User: How does this nanobody sit on its target, a thioredoxin from Halobacteriales?

Target: MTTDIETDASAPTEPVHVDGQSELNDAVADYDVVLADFYADWCGPCQMLEPVVEALAAETDAAVAKVDVDENQQLATAYGVRGVPTLVLFADGEQVEEIVGVQGEDELRSLVEQYTA

Starting binder: QVQLQESGGGVVGPGGSLRLACAFSGRIDSNYAMAWFRQTPGEERDFVAAIRLSDGKTSYGDFVEGRFTITRDNAKNTVNLQMNFLKPEDTADYYCAAKDLSSYSVTYSYWGQGTQVTVSS

Co-folded model of the target and the binder:
């Protein structure tokens, strides 16, 4: 039995920004489902996804981790992210999906909910 | 042919200021973002700042903490980095880079040769 003070594994209800591999690894280890949103401030379509990923953080059990690719060039390379927006879905510590480019809210929600149910 | 040329590097004491400039030519137009990165030998490049040429929207690396300001002058085909309150840890080679935003690639395709900034105590 663990006596960890953070035993409630409820995902954050807002997207969290991660800096570096260590923070992304921590999120992937801490939560059952993590949606990593690789984005850049210069990216118009990335801005269109912001309300979508905010809704997913608030309305599903997935944790949403935002990764700024200009700040995290090595992390983007490590996951093979060559363009933005790119969403990477982790379930139980494993990468299970990669979505490159613009994605509709309904399709993304359905995909995430397959892993949170 | 795209060319990027940095200038303005030098040696300055802690707390001092420098202004870097990047002159660009060739096919770089309003569909581009320009950026500054810095690198110490043997380490990863750190993102410093970017500016979208079409509307001047800016982005800064977290370590900048309000000390640097990136600006553009589209008429002169330059971007500038005003660096204030310099610290020894800002010592690095500073590189200008350019990216065509029509592809939304994470990769900056064009790079300058770099200009050295040394902050000595």
């Amino acid at each position: 039995m663990t006596t960890d003070i953070e035993t409630d594994a409820s995902a954050p209800t807002e997207p969290v920004h991660v800096d570096g591999q260590s923070e992304l690894n921590d999120a992937v280890a801490d939560y059952d489902v993590v949606l990593a949103d690789f984005y850049a401030d210069w990216c118009g379509p990335c801005q269109m996804l912001e309300p979508v990923v905010e809704a997913l953080a608030a309305e599903t059990d997935a944790a949403v981790a935002k990764v700024d690719v200009d700040e995290n060039q090595q992390l983007a390379t490590a996951y093979g992210v060559r363009g933005v927006p790119t969403l990477v879905l982790f379930a139980d510590g494993e990468q299970v999906e990669e979505i490159v480019g613009v994605q509709g809210e309904d399709e993304l929600r359905s995909l995430v909910e397959q892993y949170t149910a | 042919q795209v060319q990027l040329q940095e200038s303005g590097g030098g040696v300055v004491g802690p707390g001092g200021s420098l202004r870097l400039a990047c002159a660009f030519s060739g096919r770089i137009d309003s569909n581009y973002a320009m950026a500054w990165f810095r690198q110490t030998p043997g380490e990863e490049r750190d993102f410093v700042a970017a500016i979208r040429l079409s509307d001047g929207k800016t982005s800064y690396g977290d370590f900048v903490e309000g000390r640097f300001t990136i600006t553009r002058d589209n008429a002169k085909n330059t971007v500038n980095l005003q660096m204030n309150f310099l610290k020894p840890e800002d010592t690095a080679d500073y590189y200008c880079a350019a990216k065509d935003l029509s592809s939304y690639s994470v990769t900056y395709s064009y790079w300058g040769q770099g200009t050295q900034v040394t902050v000595s105590s």

Reply: No binding has been measured; all structures and effects here are computed predictions. Numbering is sequential along each chain, not an antibody scheme.

In the binder's CDR3, Lys99 and Leu101 rest on target Trp42, Tyr104 lies against Cys43, Pro45 and Val84, and Val106 against Val69 and Val81 to Gly83. Binder Tyr108 hydrogen-bonds to Asp70. CDR2 reaches target Asp41 and Trp42, while the framework meets Asp70, Glu71, Gln73 and Gln74.

User: Is the variant with L101S and Y104S a stronger binder or a weaker one?

Reply: A much weaker one, by prediction. Binder Leu101 covers target Trp42 and Tyr104 covers Cys43, Pro45 and Val84, but with serines no reliable pose emerges. Small polar side chains probably leave this hydrophobic patch bare.

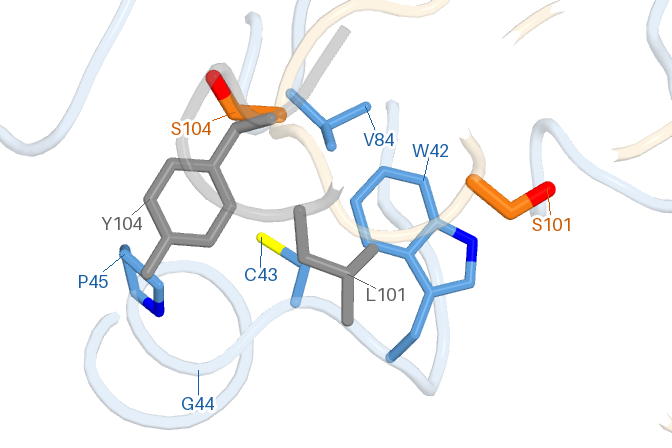
L101S and Y104S near target Trp42, Cys43, Pro45 and Val84, with old side chains gray, new ones orange and target residues blue. Each close-up shows one of several predicted models, with close polar atoms joined by dashes; some don't hold up in repeat predictions, and the text doesn't count them.

User: Is A50L an upgrade?

Reply: Yes, a predicted upgrade. In CDR2, Ala50 only grazes target Asp70, whereas leucine reaches Trp42, and binder Arg52 settles against that ring too. The added burial seems to outweigh packing lost at binder Val106 and Tyr108. This becomes the reference.

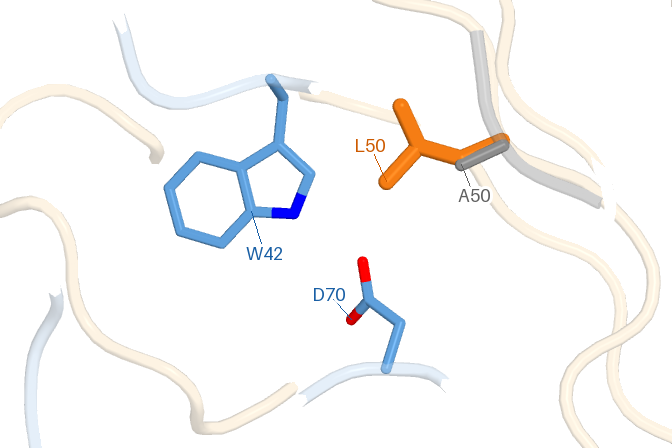
A50L beside target Trp42 and Asp70.

User: Do K99Q and Y104G do anything to binding?

Reply: Yes, they greatly weaken predicted binding. Glutamine gives up Lys99's salt bridge to target Asp70 and most of its contact with Trp42. Glycine keeps Tyr104's backbone hydrogen bond to target Val84 but none of its packing, and the binder shifts. Either loss could be responsible.

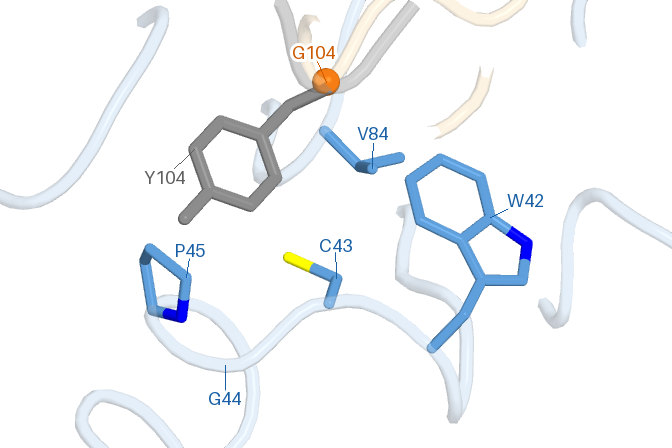
Y104G near target Trp42, Cys43, Pro45 and Val84.

User: If we make K99R, do we lose affinity?

Reply: Yes, predicted affinity falls sharply. Arginine keeps the salt bridge to target Asp70 but loses the packing on Trp42, and framework contacts rearrange. Charge alone seems insufficient; lysine's slimmer tip may fit better.

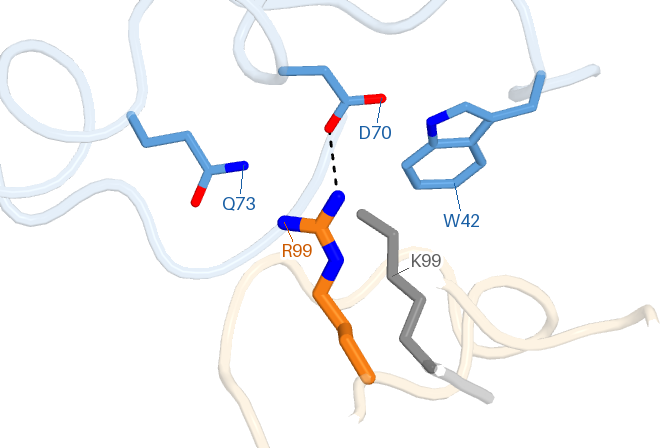
K99R among target Trp42, Asp70 and Gln73.

User: What do L50A and S109D do to affinity?

Reply: They lower it greatly in the prediction. Alanine surrenders Leu50's contact with target Trp42, and binder Tyr104 loses that ring too. Neither residue at CDR3 position 109 steadily touches the target, though an added negative charge might be unwelcome near this acidic protein.

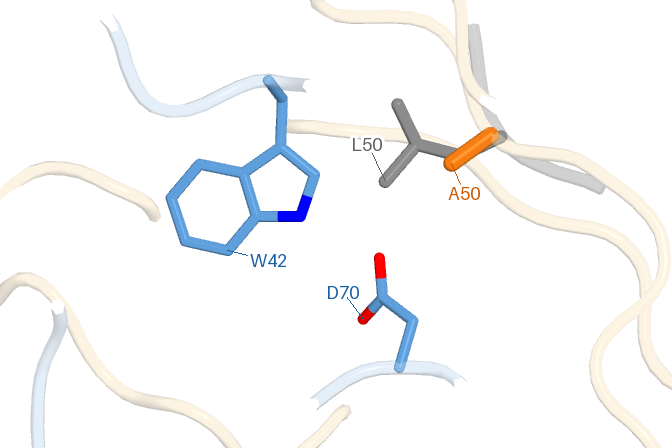
L50A beside target Trp42 and Asp70.

User: Suppose Y104K were introduced. What would happen?

Reply: Binding would probably weaken drastically. Tyrosine spans target Trp42, Cys43, Pro45 and Val84, while lysine yields no dependable pose. A flexible, charged chain is presumably a poor substitute for a flat ring there.

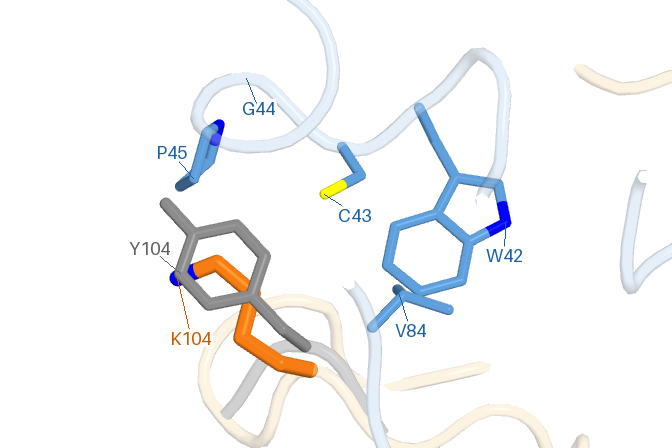
Y104K near target Trp42, Cys43, Pro45 and Val84.

User: With S105A and V106I, is the binder stronger or weaker?

Reply: Neither; it is predicted to bind about equally. Alanine, like Ser105, only brushes the target. Isoleucine keeps Val106's contacts and adds target Val81 and Val84, but binder Tyr104 loses Trp42 and binder Asp62 nears the like-charged Asp19. These effects may cancel, and the reference stays.

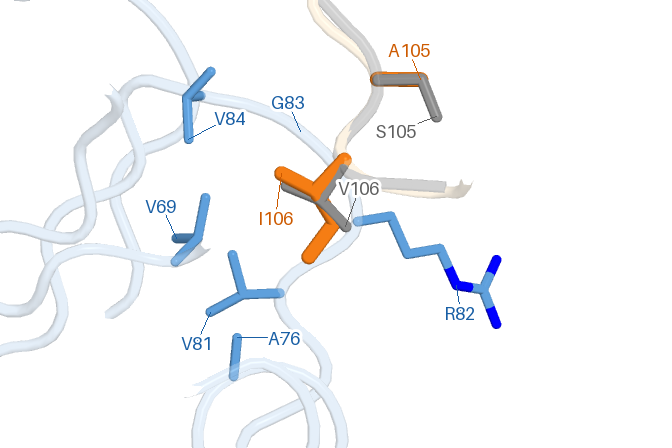
V106I and S105A near target Val69 and Val81 to Val84.

User: Are Y104D and Y108F an upgrade?

Reply: No, a large predicted downgrade, with no trustworthy pose. Aspartate replaces Tyr104's ring with a charge beside the hydrophobic patch, and phenylalanine lacks the hydroxyl that Tyr108 offers target Asp70. Their effects cannot be separated.

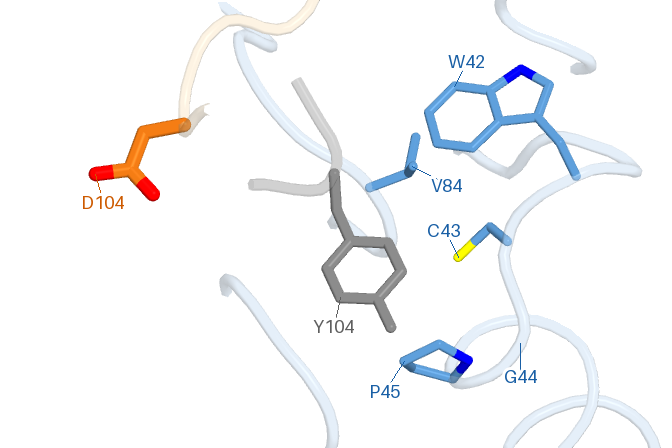
Y104D near target Trp42, Cys43, Pro45 and Val84, with the variant overlaid on the earlier pose.

User: Do S59F and V106L affect binding at all?

Reply: Yes, they strengthen predicted binding. In CDR2, Ser59 touches target Asp41, whereas phenylalanine lies against Asp70 and Glu71. Leu106 keeps the backbone bond to target Arg82 and extends its packing to Trp42, Val81 and Val84.

The pose shifts, with binder Arg52 forming salt bridges to Asp41 and Asp70 while several framework contacts go. Fuller packing plausibly helps, though the credit cannot be divided here. Both mutations enter the reference.

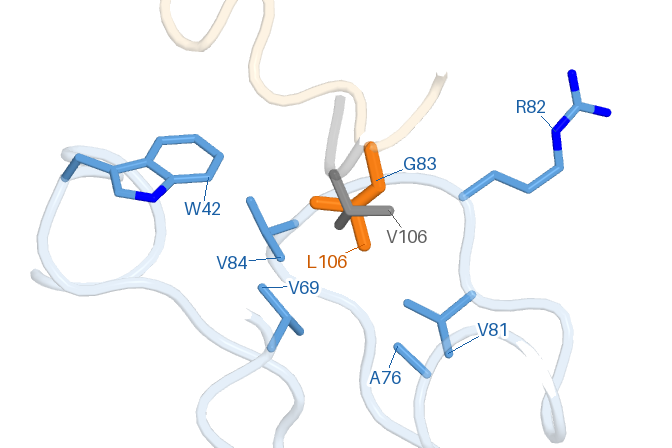
V106L among target Trp42, Val69 and Val81 to Val84.

User: Would R52I with T107M cost us affinity?

Reply: Yes, predicted affinity drops steeply. Isoleucine loses Arg52's salt bridges and scarcely reaches target Trp42, while methionine loses Thr107's faint touch on Arg82. The binder shifts, taking Phe59 off Asp70 and Glu71. Those acidic target residues near position 52 may need a polar partner.

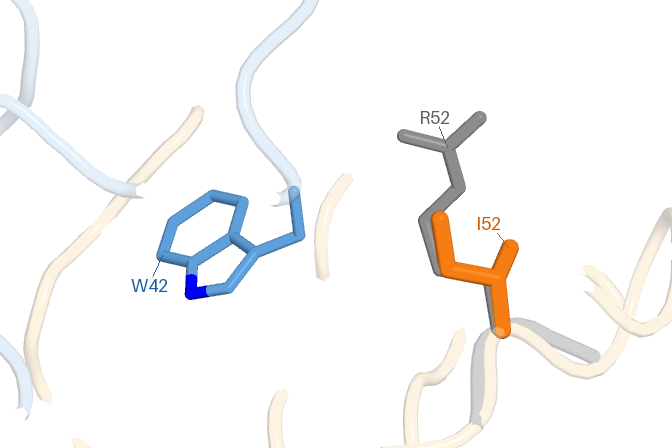
R52I beside target Trp42, with the old binder overlaid on the new pose.

User: What happens to affinity with F59G and K99G?

Reply: It is computed to fall greatly, leaving no clear pose. Phe59's packing on target Asp70 and Glu71 is removed, along with Lys99, which by now only skims Asp70 and Gln73. Two glycines may also loosen the loops.

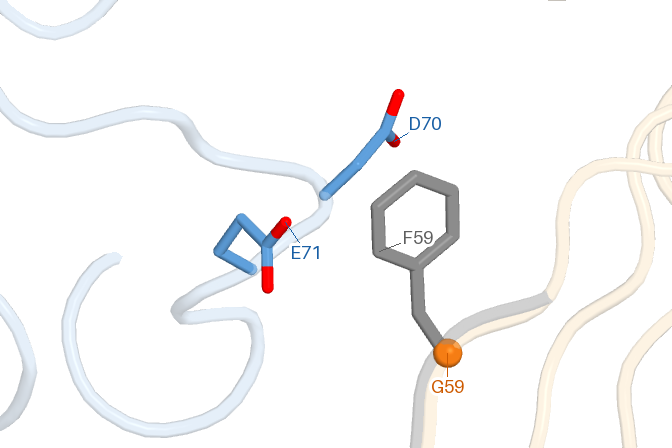
F59G beside target Asp70 and Glu71, with the variant overlaid on the earlier pose.

User: Suppose we introduce L101V and Y108T?

Reply: Binding would likely be far weaker, and no pose is convincing. Valine may be too short to reach target Trp42 as Leu101 does. Tyr108 hardly touches Gln73, but threonine could disturb the loop's shape.

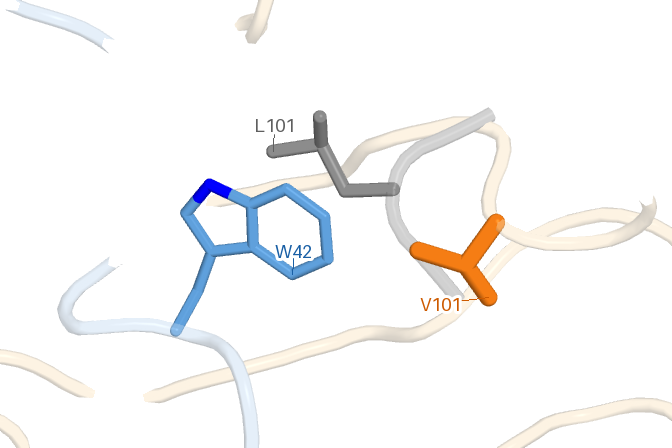
L101V beside target Trp42.

User: Does L106P give a stronger or a weaker binder?

Reply: A far weaker one is predicted, without a settled pose. Leu106 fills the hollow between target Trp42, Val69 and Val81 to Val84, and pairs with Arg82's backbone. Proline has no amide hydrogen and restricts the chain, probably spoiling both roles.

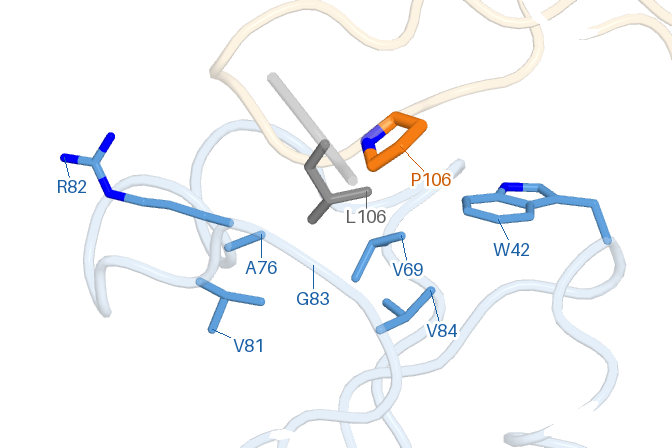
L106P among target Trp42, Val69 and Val81 to Val84.

User: Does Y104E count as an upgrade?

Reply: No, it is a major downgrade in the prediction. Glutamate retains contact with target Pro45 and the backbone bond to Val84, but loses Trp42 and Cys43. The backbone bond apparently cannot compensate for trading the ring for a charge.

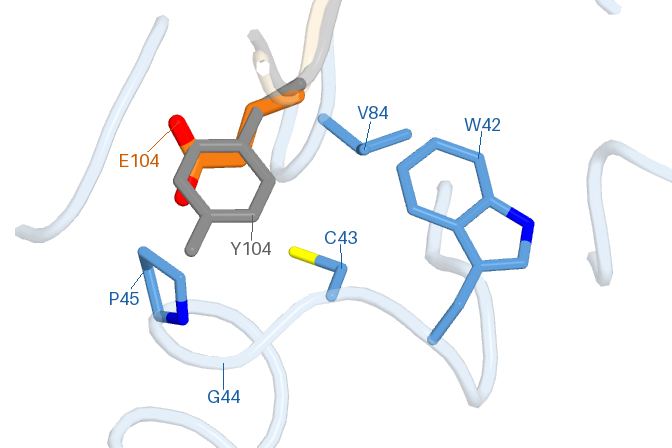
Y104E near target Trp42, Cys43, Pro45 and Val84.

User: Do R52H and S109I make any difference?

Reply: Yes, predicted binding strengthens, and this becomes the reference. Histidine exchanges Arg52's salt bridges and Trp42 packing for a hydrogen bond to target Asp70. Ile109, like serine, makes no lasting target contact. The contacts don't explain the gain, and neither mutation is tested alone.

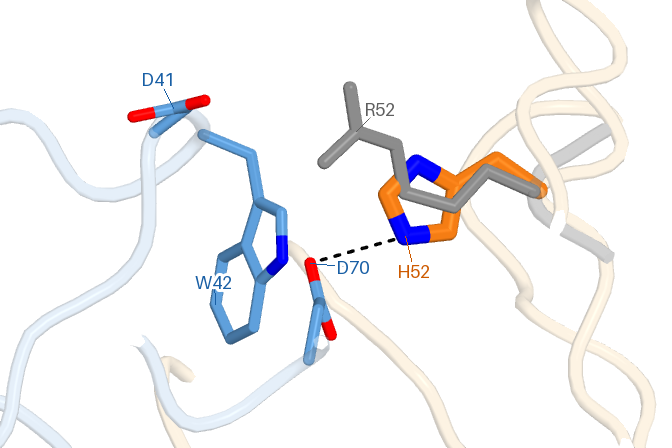
R52H near target Asp41, Trp42 and Asp70.

User: If we go back with L106V, do we lose affinity?

Reply: Yes, predicted affinity falls. Valine keeps the backbone bond and much of the packing but loses target Gly83 and Val84, and a new hydrogen bond from binder Tyr108 to Gln73 does not make up for it. Leucine's extra reach appears useful in its own right.

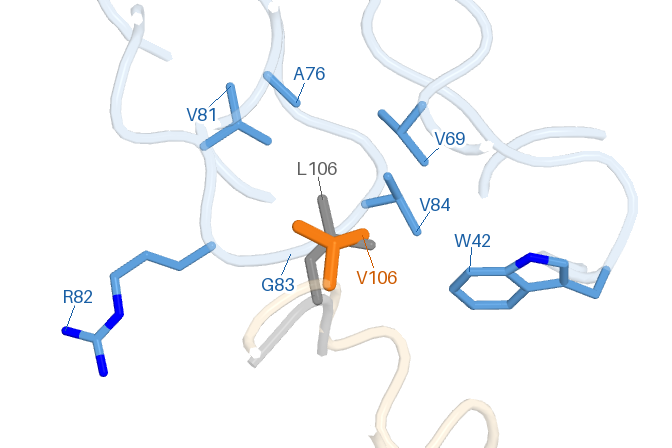
L106V among target Trp42, Val69 and Val81 to Val84.

User: What does Y108H do to affinity?

Reply: It lowers predicted affinity severely, and the pose becomes uncertain. Tyr108 only grazes target Gln73, so direct contacts don't account for this. The tyrosine may support CDR3's conformation.

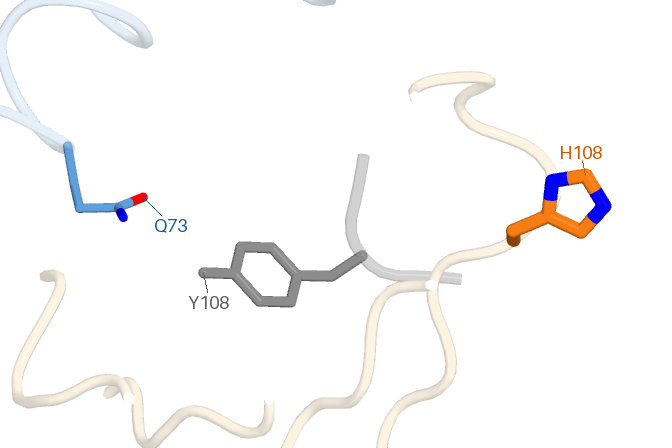
Y108H beside target Gln73, with the variant overlaid on the earlier pose.

User: Suppose L106G were introduced. How would binding respond?

Reply: It would probably weaken greatly, with no credible pose. Glycine removes the side chain that fills the target's hollow by Trp42, Val69 and Val84, and its flexibility may undermine the pairing with Arg82.

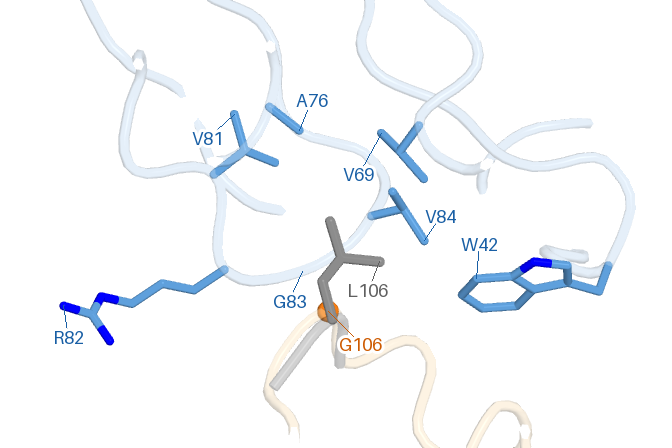
L106G among target Trp42, Val69 and Val81 to Val84.

User: Which design comes out best overall?

Reply: The one carrying A50L, R52H, S59F, V106L and S109I. It is predicted to bind far better than the start, with a confidently modelled interface.

Final binder: QVQLQESGGGVVGPGGSLRLACAFSGRIDSNYAMAWFRQTPGEERDFVALIHLSDGKTFYGDFVEGRFTITRDNAKNTVNLQMNFLKPEDTADYYCAAKDLSSYSLTYIYWGQGTQVTVSS

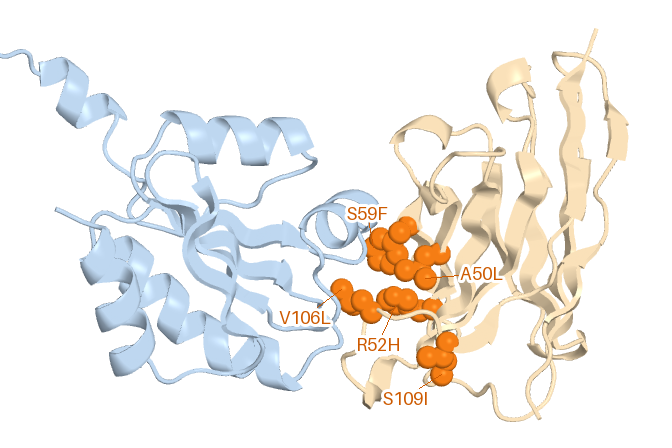
The final complex, with the target pale blue, the binder pale orange and side chains that differ from the start as orange spheres.

User: So what does this target want from a binder?

Reply: The predictions favor hydrophobic cover around target Trp42, combined with backbone hydrogen bonds to Arg82 and Val84. Binder Tyr104 supplies a broad ring over Cys43 and Pro45, and Leu106 fills the neighboring hollow better than valine. Leucine also suits position 50 and, on the evidence of paired mutations, 101.

Beside target Asp70 and Glu71, the favored design has a polar histidine at binder position 52 and an aromatic ring at 59, though neither is tested alone. Framework Phe47 rests on Gln73. Lys99 and Tyr108 seem worth keeping despite their sparse contacts.

The predictions argue against small or charged residues at 104, glycine or proline at 106, arginine at 99 and histidine at 108.